# Reading an antibody interface with an acyl dehydratase

The target was an acyl dehydratase from *Mesotoga*. Its modelled site spanned several strands, the neighboring loops and a short piece of helix, and mixed hydrophobic side chains with polar and charged ones.

Target sequence: MKFEDFFVGQSFSTRRKITAEMVDSFANLTGDRNPVHTDEEFARKSRFGRRIAHGMLSVGIISAILGNEFPGPGSIYMKQEVRFLKPIFLEEEVLITIEILEIKVEKKRLSVRTTVEKNNGEMAVDGEALLLFEGE

The binder was an antibody Fv, made of heavy-chain and light-chain variable domains.

Starting design: VH: QVQLQQSGPELVKPGASVKMSCKASGYTFTDYLIGWVKQRTGQGLEWIGEIYPGKGVAYYNEKFKDKATLTADKSSNTAYMQLSSLTSEDSAVYFCARKDRELGYAMGYWGQGTTVTVSS VL: DIELTQSPASLSASVGETVTITCRASGNVFTHLAWYQQKQGKSPQLLVYKASNLADGVPSRFSGSGSGTQYSLKINSLQPEDFGSYYCQHLVTQPQYTFGGGTKLEIK

Here is the predicted structure of the unmutated complex.
């Protein structure tokens, strides 16, 4: 992807399933073992009723999409704002969308909206990233 | 106020190419994607692809990537579709439509269609 | 690729009846689904976007619903101008914004 090929309103969407294995691996990797994520019985008694994914796992997945797919290789994360609006349950499929909000040509920067939608269209994660694009 | 005016009917021979137009008015042409849709007589709608007129960037349904070429001319507010290597399967009505981000990228405004007839 | 299956393919109904048309997706479309009406010899017109939002000027007797892989268009108190063809379309993943096969609604 060349920087000059990007345009405001350009978007990319991809589906991801949030698995128990991903959540357990994230807990082990980061040390975030809050029992709402890791303990089935604790989560069942919680306000959520089931185990939920770490909010930050979703941001990690967004980061991977930004770097691997859209805008793709050459993307350098400068800033990420995020709101966690709804829980994401284990084994839930979500839709992740990246949308270009603004292009700053002289600095080769992109502002992008980063969202995670649940099956019913509810927004689970809504955020905005600022990227430097050093790709082609 | 938003209008998409498509070019008139085309009668063409097998193996030839045809280029049709979709002239936009009543809005800023470069702010919206233009989608293209095929409909054969008595058949349903098929998605061909879309173009961003500001940069001329187009995305194609895999089925049509070797059949259709989408372009745009900002100075005339006109989007174009060229169909190549025509066969009887290409005989259809072709629509252009404006996609609106606020409508979830659904097509809120449609051209009247261009009829292409491929005769042997 | 996500395929959309509309049911029924054709439907006969009388003025004043309530009808429901369904659209089943082969994969999750996350409410990124539109409905179009096409009268014979005319261009399609947008009825519903994002599964349940009525486009401007669309009568309130139309309603869309659904999530995941199952979606419906309901027409309450069918009027003479409602006869025609109806298409669903998903808008989830570029570049394959496929349409359903259509439902032809005819007067009984």
């Amino acid at each position: 992807m060349k920087f000059e090929d990007f345009f405001v309103g350009q978007s990319f969407s991809t589906r991801r399933k949030i698995t128990a294995e991903m959540v357990d691996s994230f807990a082990n990797l980061t040390g975030d073992r809050n029992p709402v994520h890791t303990d089935e019985e604790f989560a069942r008694k919680s306000r959520f009723g089931r185990r939920i994914a770490h909010g930050m796992l979703s941001v990690g997945i967004i980061s991977a999409i930004l770097g691997n797919e859209f805008p793709g290789p050459g993307s350098i994360y400068m800033k990420q704002e995020v709101r966690f609006l709804k829980p994401i349950f284990l084994e839930e499929e979500v839709l992740i969308t990246i949308e270009i909000l603004e292009i700053k040509v002289e600095k080769k920067r992109l502002s992008v909206r980063t969202t995670v939608e649940k099956n019913n269209g509810e927004m689970a994660v809504d955020g905005e990233a600022l990227l430097l694009f050093e790709g082609e | 106020q938003v209008q998409l005016q498509q070019s008139g009917p085309e009668l063409v021979k097998p193996g030839a190419s045809v280029k049709m137009s979709c002239k936009a008015s009543g809005y800023t042409f470069t702010d919206y994607l233009i989608g293209w849709v095929k409909q054969r007589t008595g058949q349903g709608l098929e998605w061909i692809g879309e173009i961003y007129p500001g940069k001329g960037v187009a995305y194609y349904n895999e089925k049509f990537k070797d059949k259709a070429t989408l372009t745009a001319d900002k100075s005339s507010n006109t989007a174009y579709m060229q169909l190549s290597s025509l066969t009887s399967e290409d005989s259809a009505v072709y629509f252009c439509a404006r996609k609106d981000r606020e409508l979830g990228y659904a097509m809120g405004y449609w051209g009247q269609g261009t009829t292409v007839t491929v005769s042997s | 690729d996500i395929e959309l299956t509309q049911s029924p393919a054709s439907l006969s109904a009388s003025v004043g009846e309530t009808v429901t048309i369904t659209c089943r997706a082969s994969g999750n479309v996350f409410t990124h689904l539109a409905w179009y009406q096409q009268k014979q010899g005319k261009s399609p017109q947008l009825l519903v976007y994002k599964a349940s939002n009525l486009a401007d000027g669309v009568p309130s007797r139309f309603s869309g619903s659904g999530s995941g892989t199952q979606y419906s268009l309901k027409i309450n108190s069918l009027q003479p101008e409602d006869f025609g063809s109806y298409y669903c379309q998903h808008l989830v993943t570029q570049p394959q914004y496929t349409f359903g096969g259509g439902t032809k609604l005819e007067i009984k």

Every structure and every effect on binding described here came from computation, not experiment. Residues were numbered sequentially along each chain, not by an antibody scheme. Each mutant carried one swap and was compared with the current lead, the best design up to that point.

## Heavy-chain CDR-H2 beside target D5 and F7

Looking at heavy-chain V57K, the predicted binding verdict was neutral. Valine had rested against the ring of target F7, whereas lysine left that ring and only grazed target D5. A positive side chain near an aspartate might have formed a salt bridge, but none appeared. The starting design remained the current lead.

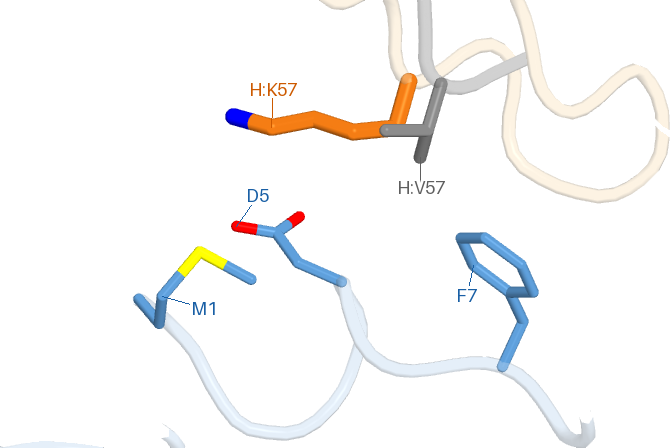
Heavy-chain V57K near target M1, D5 and F7, with the old side chain in gray, the new one in orange and target residues in blue. Here and below, any dashes link polar atoms that lie close in one sampled model; only those that persist from model to model count as bonds in the text.

For heavy-chain V57I, the computed call was no real difference. Isoleucine, branched like valine but one carbon larger, leaned on target D5 instead of F7. One contact apparently stood in for the other, and valine was kept.

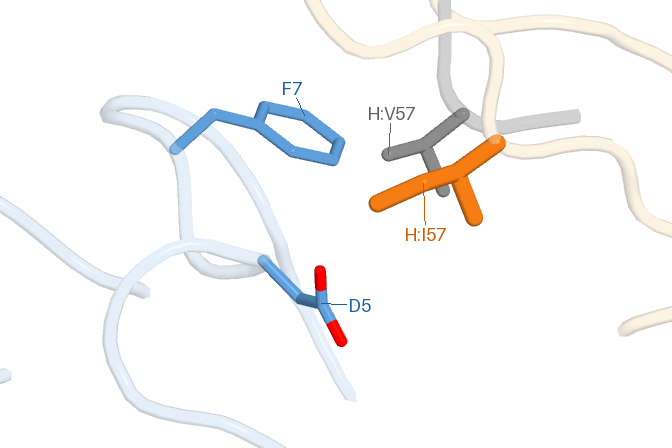
Heavy-chain V57I with target D5 and F7.

Basically, heavy-chain V57Y pushed predicted binding sharply downward. Where valine had touched target F7, there were no new contacts to compare, because the mutant could not be placed reliably on the target. Since lysine and isoleucine had been tolerated, a broad, rigid ring may have been the difficulty. The swap was dropped.

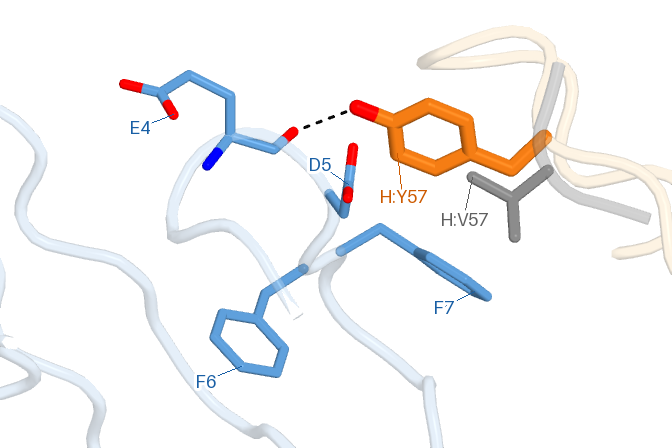
Heavy-chain V57Y with target E4, D5, F6 and F7.

I'd call heavy-chain Y52K a predicted winner for binding the target. Tyrosine had lain against target F7, and lysine did the same, so the contacts alone did not explain the gain. Lysine can lay its hydrocarbon stem along an aromatic ring, and its charge may have suited a region containing target E4 and D5, although no salt bridge was seen. This mutant became the current lead.

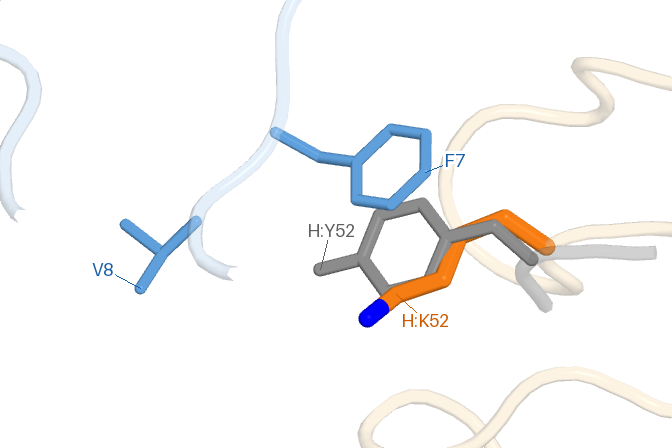
Heavy-chain Y52K with target F7 and V8.

## Light-chain CDR-L1 and CDR-L3 across the target's strands

Against the target, the light-chain T93M mutant was predicted to perform worse than the current lead. In CDR-L3, threonine had sat against target S13, while methionine met target T14 instead. A short, polar side chain may have matched this hydroxyl-bearing stretch of strand better than a long, flexible, greasy one. Threonine stayed.

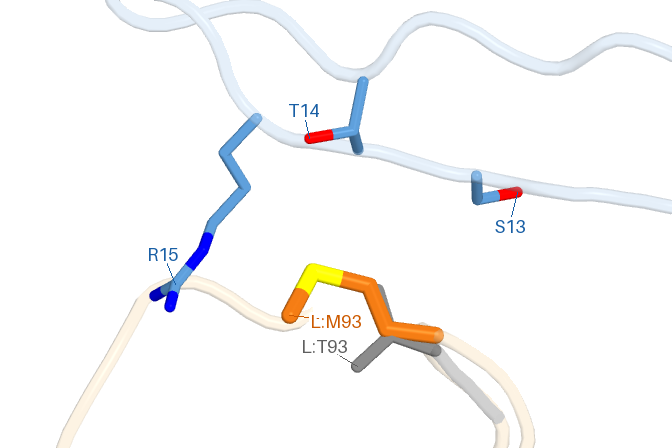
Light-chain T93M with target S13, T14 and R15.

In our computational screen, light-chain F30Y was predicted to weaken binding greatly. This CDR-L1 phenylalanine had nestled among target R15, E93, V94, L95, K118 and N119, where hydrophobic residues and the stems of long charged ones could offer a ring some nonpolar surface. Tyrosine added only a hydroxyl, yet the complex no longer had a dependable arrangement. Perhaps that hydroxyl lacked room or a hydrogen-bond partner. Phenylalanine was retained.

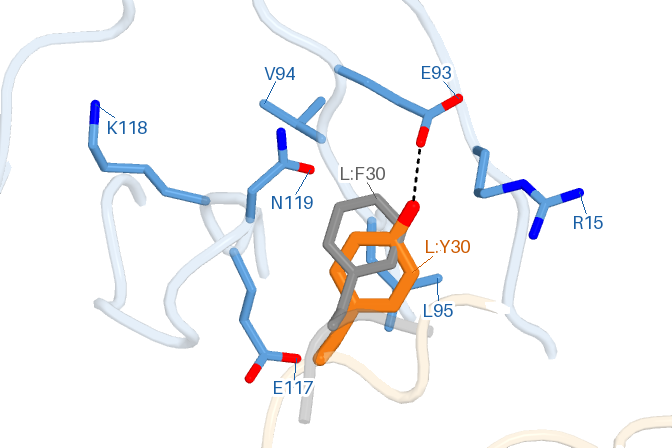
Light-chain F30Y with target R15, E93, V94, L95, K118 and N119.

Looking at light-chain F30L, the computed verdict was strongly unfavorable. Leucine preserved hydrophobic character, but the binder's position became uncertain and the swap was discarded. Greasiness alone seemed insufficient, possibly because a smaller, branched side chain could not span the surface that the flat ring had covered.

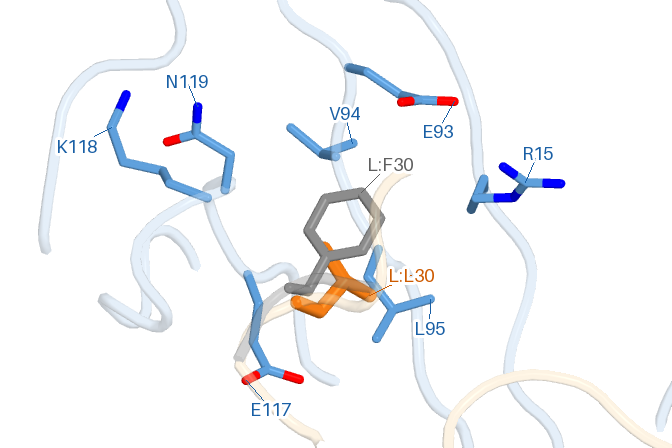
Light-chain F30L laid onto the earlier design's pose, with target R15, E93, V94, L95, K118 and N119.

For light-chain V92H, the predicted call was much worse. This CDR-L3 valine had pressed against target L95, a residue also touched by light-chain F30. Histidine gave no trustworthy model of the complex. Its larger, more polar ring plausibly disturbed a snug hydrophobic contact, and valine stayed in place.

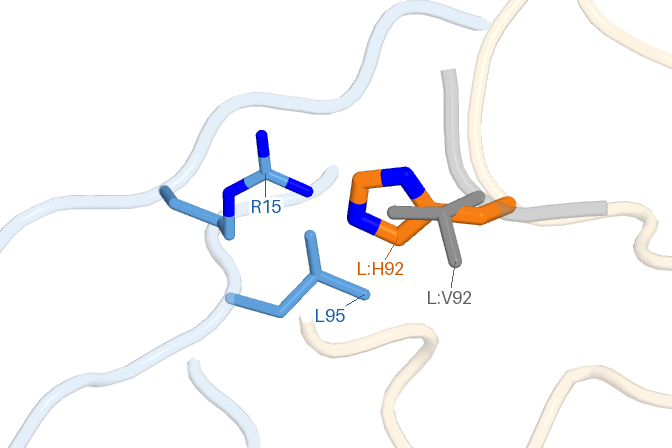
Light-chain V92H with target R15 and L95.

Basically, light-chain F30D drove expected binding steeply downward. Aspartate removed the ring and would have put a negative charge near target E93 and L95, where repulsion and the loss of surrounding water could both be costly. That remained an inference, since no clear binding geometry emerged. The current lead was unchanged.

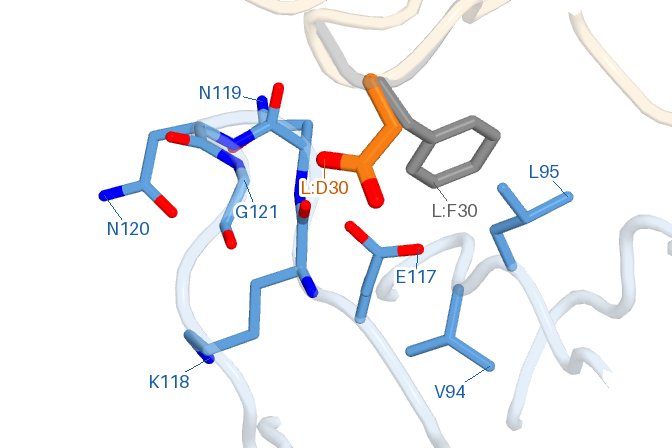
Light-chain F30D laid onto the earlier design's pose, with target V94, L95, E117, K118 and N119.

I'd call light-chain F30R a predicted loser for binding, by a wide margin. The binder sat differently on the target, with arginine touching target V8 and G9 and hydrogen-bonding to the V8 backbone. These new contacts apparently did not compensate for leaving the patch around target L95, and the swap was not kept. A new hydrogen bond has to be weighed against everything given up to make it.

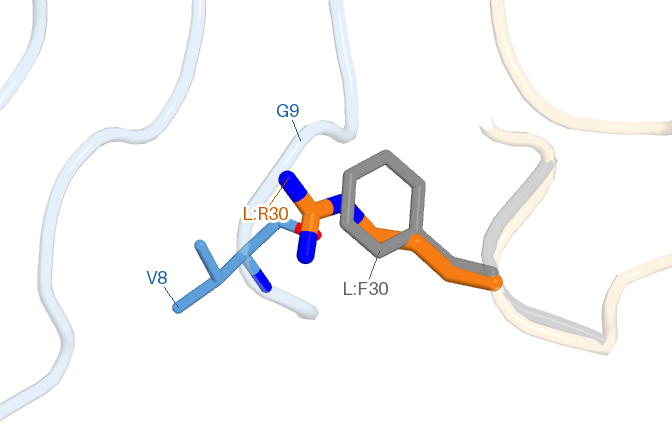
Light-chain F30R with target V8 and G9, the old binder laid onto the new pose.

## Heavy-chain CDR-H3 at the interface margin

Against the target, the heavy-chain G104Y mutant performed better than the current lead in the predictions. Neither glycine nor tyrosine made a persistent contact with the target. Elsewhere, however, heavy-chain L33 in CDR-H1 came to rest on target F7. Replacing glycine restricts a backbone, so the benefit may have come indirectly, through the shape of the loops. The current lead now carried heavy-chain Y52K and G104Y.

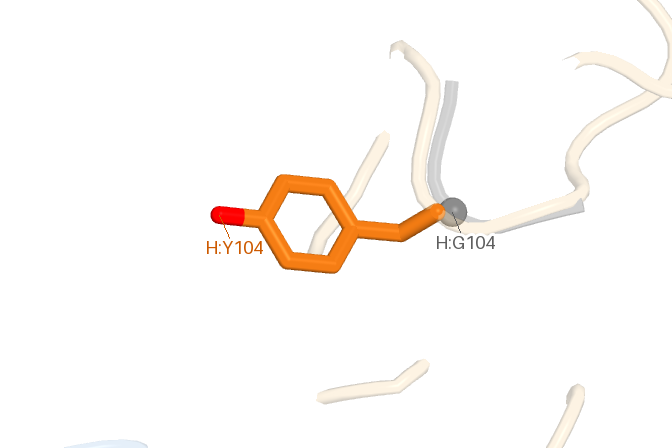
Heavy-chain G104Y, with no target residue near enough to be drawn.

## The patches around target F7 and L95

In our computational screen, heavy-chain V57E was predicted to weaken binding severely. In the current lead, valine touched both target D5 and F7. Glutamate kept only the D5 contact and brought two negative charges close together. Lysine and isoleucine had also given up target F7, without penalty in the starting design, which made repulsion the likelier cause. The swap was rejected.

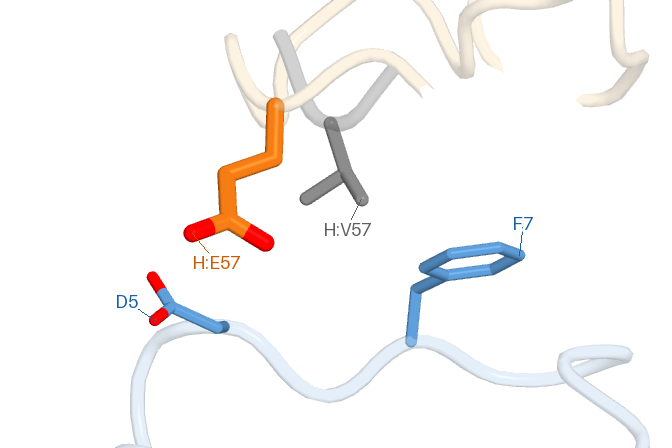
Heavy-chain V57E with target D5 and F7.

Looking at light-chain F30W, the modelled verdict was very unfavorable. Tryptophan was aromatic too, but the broad contact around target L95 gave way to a complex that could not be modelled with any certainty. Its double ring may have been too large. Together with the other swaps here, this suggested a close fit to the size, shape and nonpolar character of phenylalanine, which stayed.

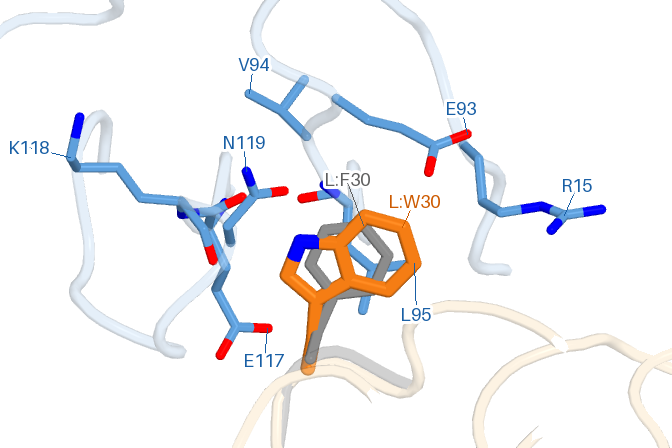
Light-chain F30W with target R15, E93, V94, L95, K118 and N119.

For heavy-chain K55I, the computed call was no appreciable difference. In the current lead, this CDR-H2 lysine lay against target F7, and isoleucine preserved that contact. Either side chain seemed able to supply hydrocarbon surface for the ring, with little need for a charge. Lysine was retained.

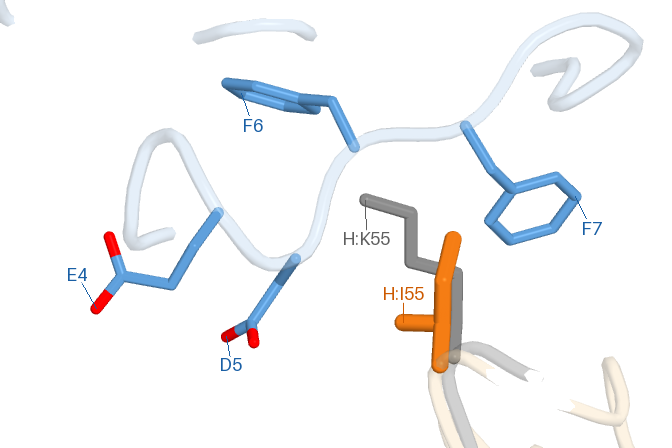
Heavy-chain K55I with target E4, D5, F6 and F7.

## Polar contacts from CDR-H3 and CDR-L2

Basically, heavy-chain Y105K pushed predicted binding upward. This CDR-H3 tyrosine had hydrogen-bonded to target E99 and the backbone of target G9. Lysine bonded to target S11 instead, while heavy-chain L33 lost its contact with target F7. That exchange did not obviously account for a gain. A positive charge in the vicinity of target E99 may have helped, though the lysine formed no salt bridge. The swap joined the current lead.

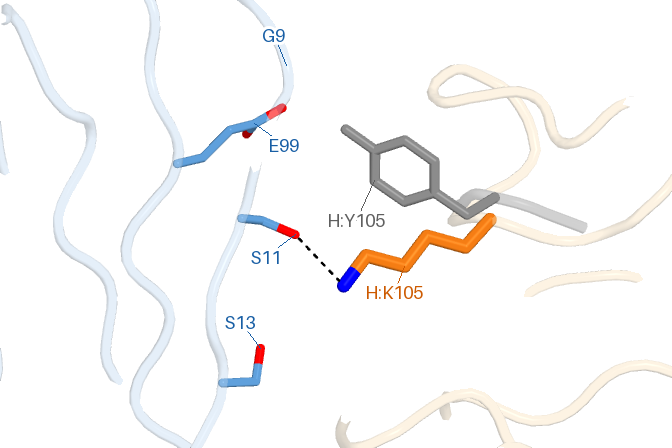
Heavy-chain Y105K with target G9, S11, S13 and E99.

I'd call light-chain K50R neutral for predicted binding. Lysine in CDR-L2 had formed a salt bridge with target E117, and arginine maintained it. Light-chain T31 lost its contact with target G121, at no evident net cost. Either positive side chain seemed adequate, and lysine stayed.

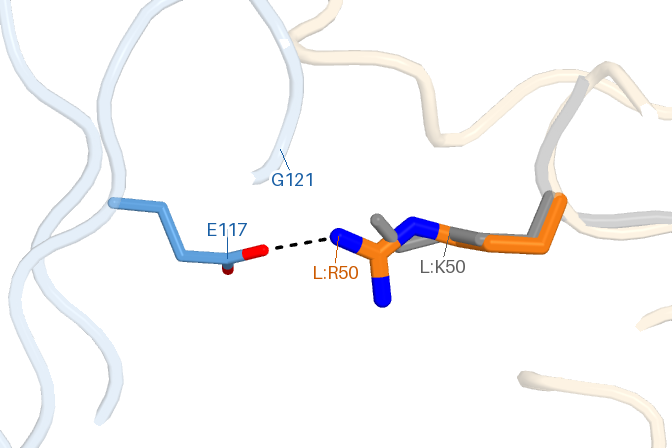
Light-chain K50R with target E117 and G121.

## The interface as a whole

The best design overall combined heavy-chain Y52K, G104Y and Y105K with the original light chain. It was predicted to bind far better than the starting design, and its interface was modelled with confidence.

Final design: VH: QVQLQQSGPELVKPGASVKMSCKASGYTFTDYLIGWVKQRTGQGLEWIGEIKPGKGVAYYNEKFKDKATLTADKSSNTAYMQLSSLTSEDSAVYFCARKDRELYKAMGYWGQGTTVTVSS VL: DIELTQSPASLSASVGETVTITCRASGNVFTHLAWYQQKQGKSPQLLVYKASNLADGVPSRFSGSGSGTQYSLKINSLQPEDFGSYYCQHLVTQPQYTFGGGTKLEIK

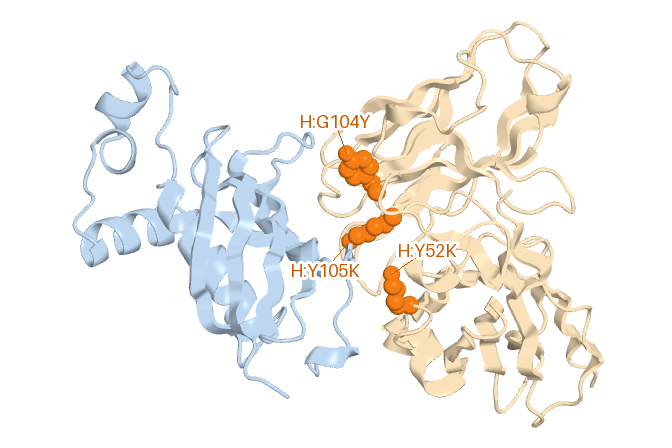
The whole final complex, with the target in pale blue, the binder in pale orange and side chains that differ from the start as orange spheres.

On the light chain, the predictions favored phenylalanine at position 30 and a compact hydrophobic valine at 92, both against target L95. They preferred short threonine to methionine at 93, and accepted either lysine or arginine at 50, opposite target E117.

On the heavy chain, they favored lysine over tyrosine at 52, beside target F7, and at 105, beside target S11. Tyrosine was preferred to glycine at 104, probably for an indirect reason. Position 55 accepted lysine or isoleucine, and position 57 accepted either of those or valine.

Other modelled contacts were never tested by a swap. Heavy-chain R101 formed a salt bridge with target E99, heavy-chain Y59 hydrogen-bonded to target Q10, and light-chain H32 did so to target E117. Light-chain N28, T31, S67 and G68 lined the target's N119–G121 loop.

The changes to avoid, according to the predictions, were tyrosine, leucine, aspartate, arginine or tryptophan in place of light-chain F30, histidine at light-chain 92, methionine at light-chain 93, and a bulky ring or negative charge at heavy-chain 57, next to target D5.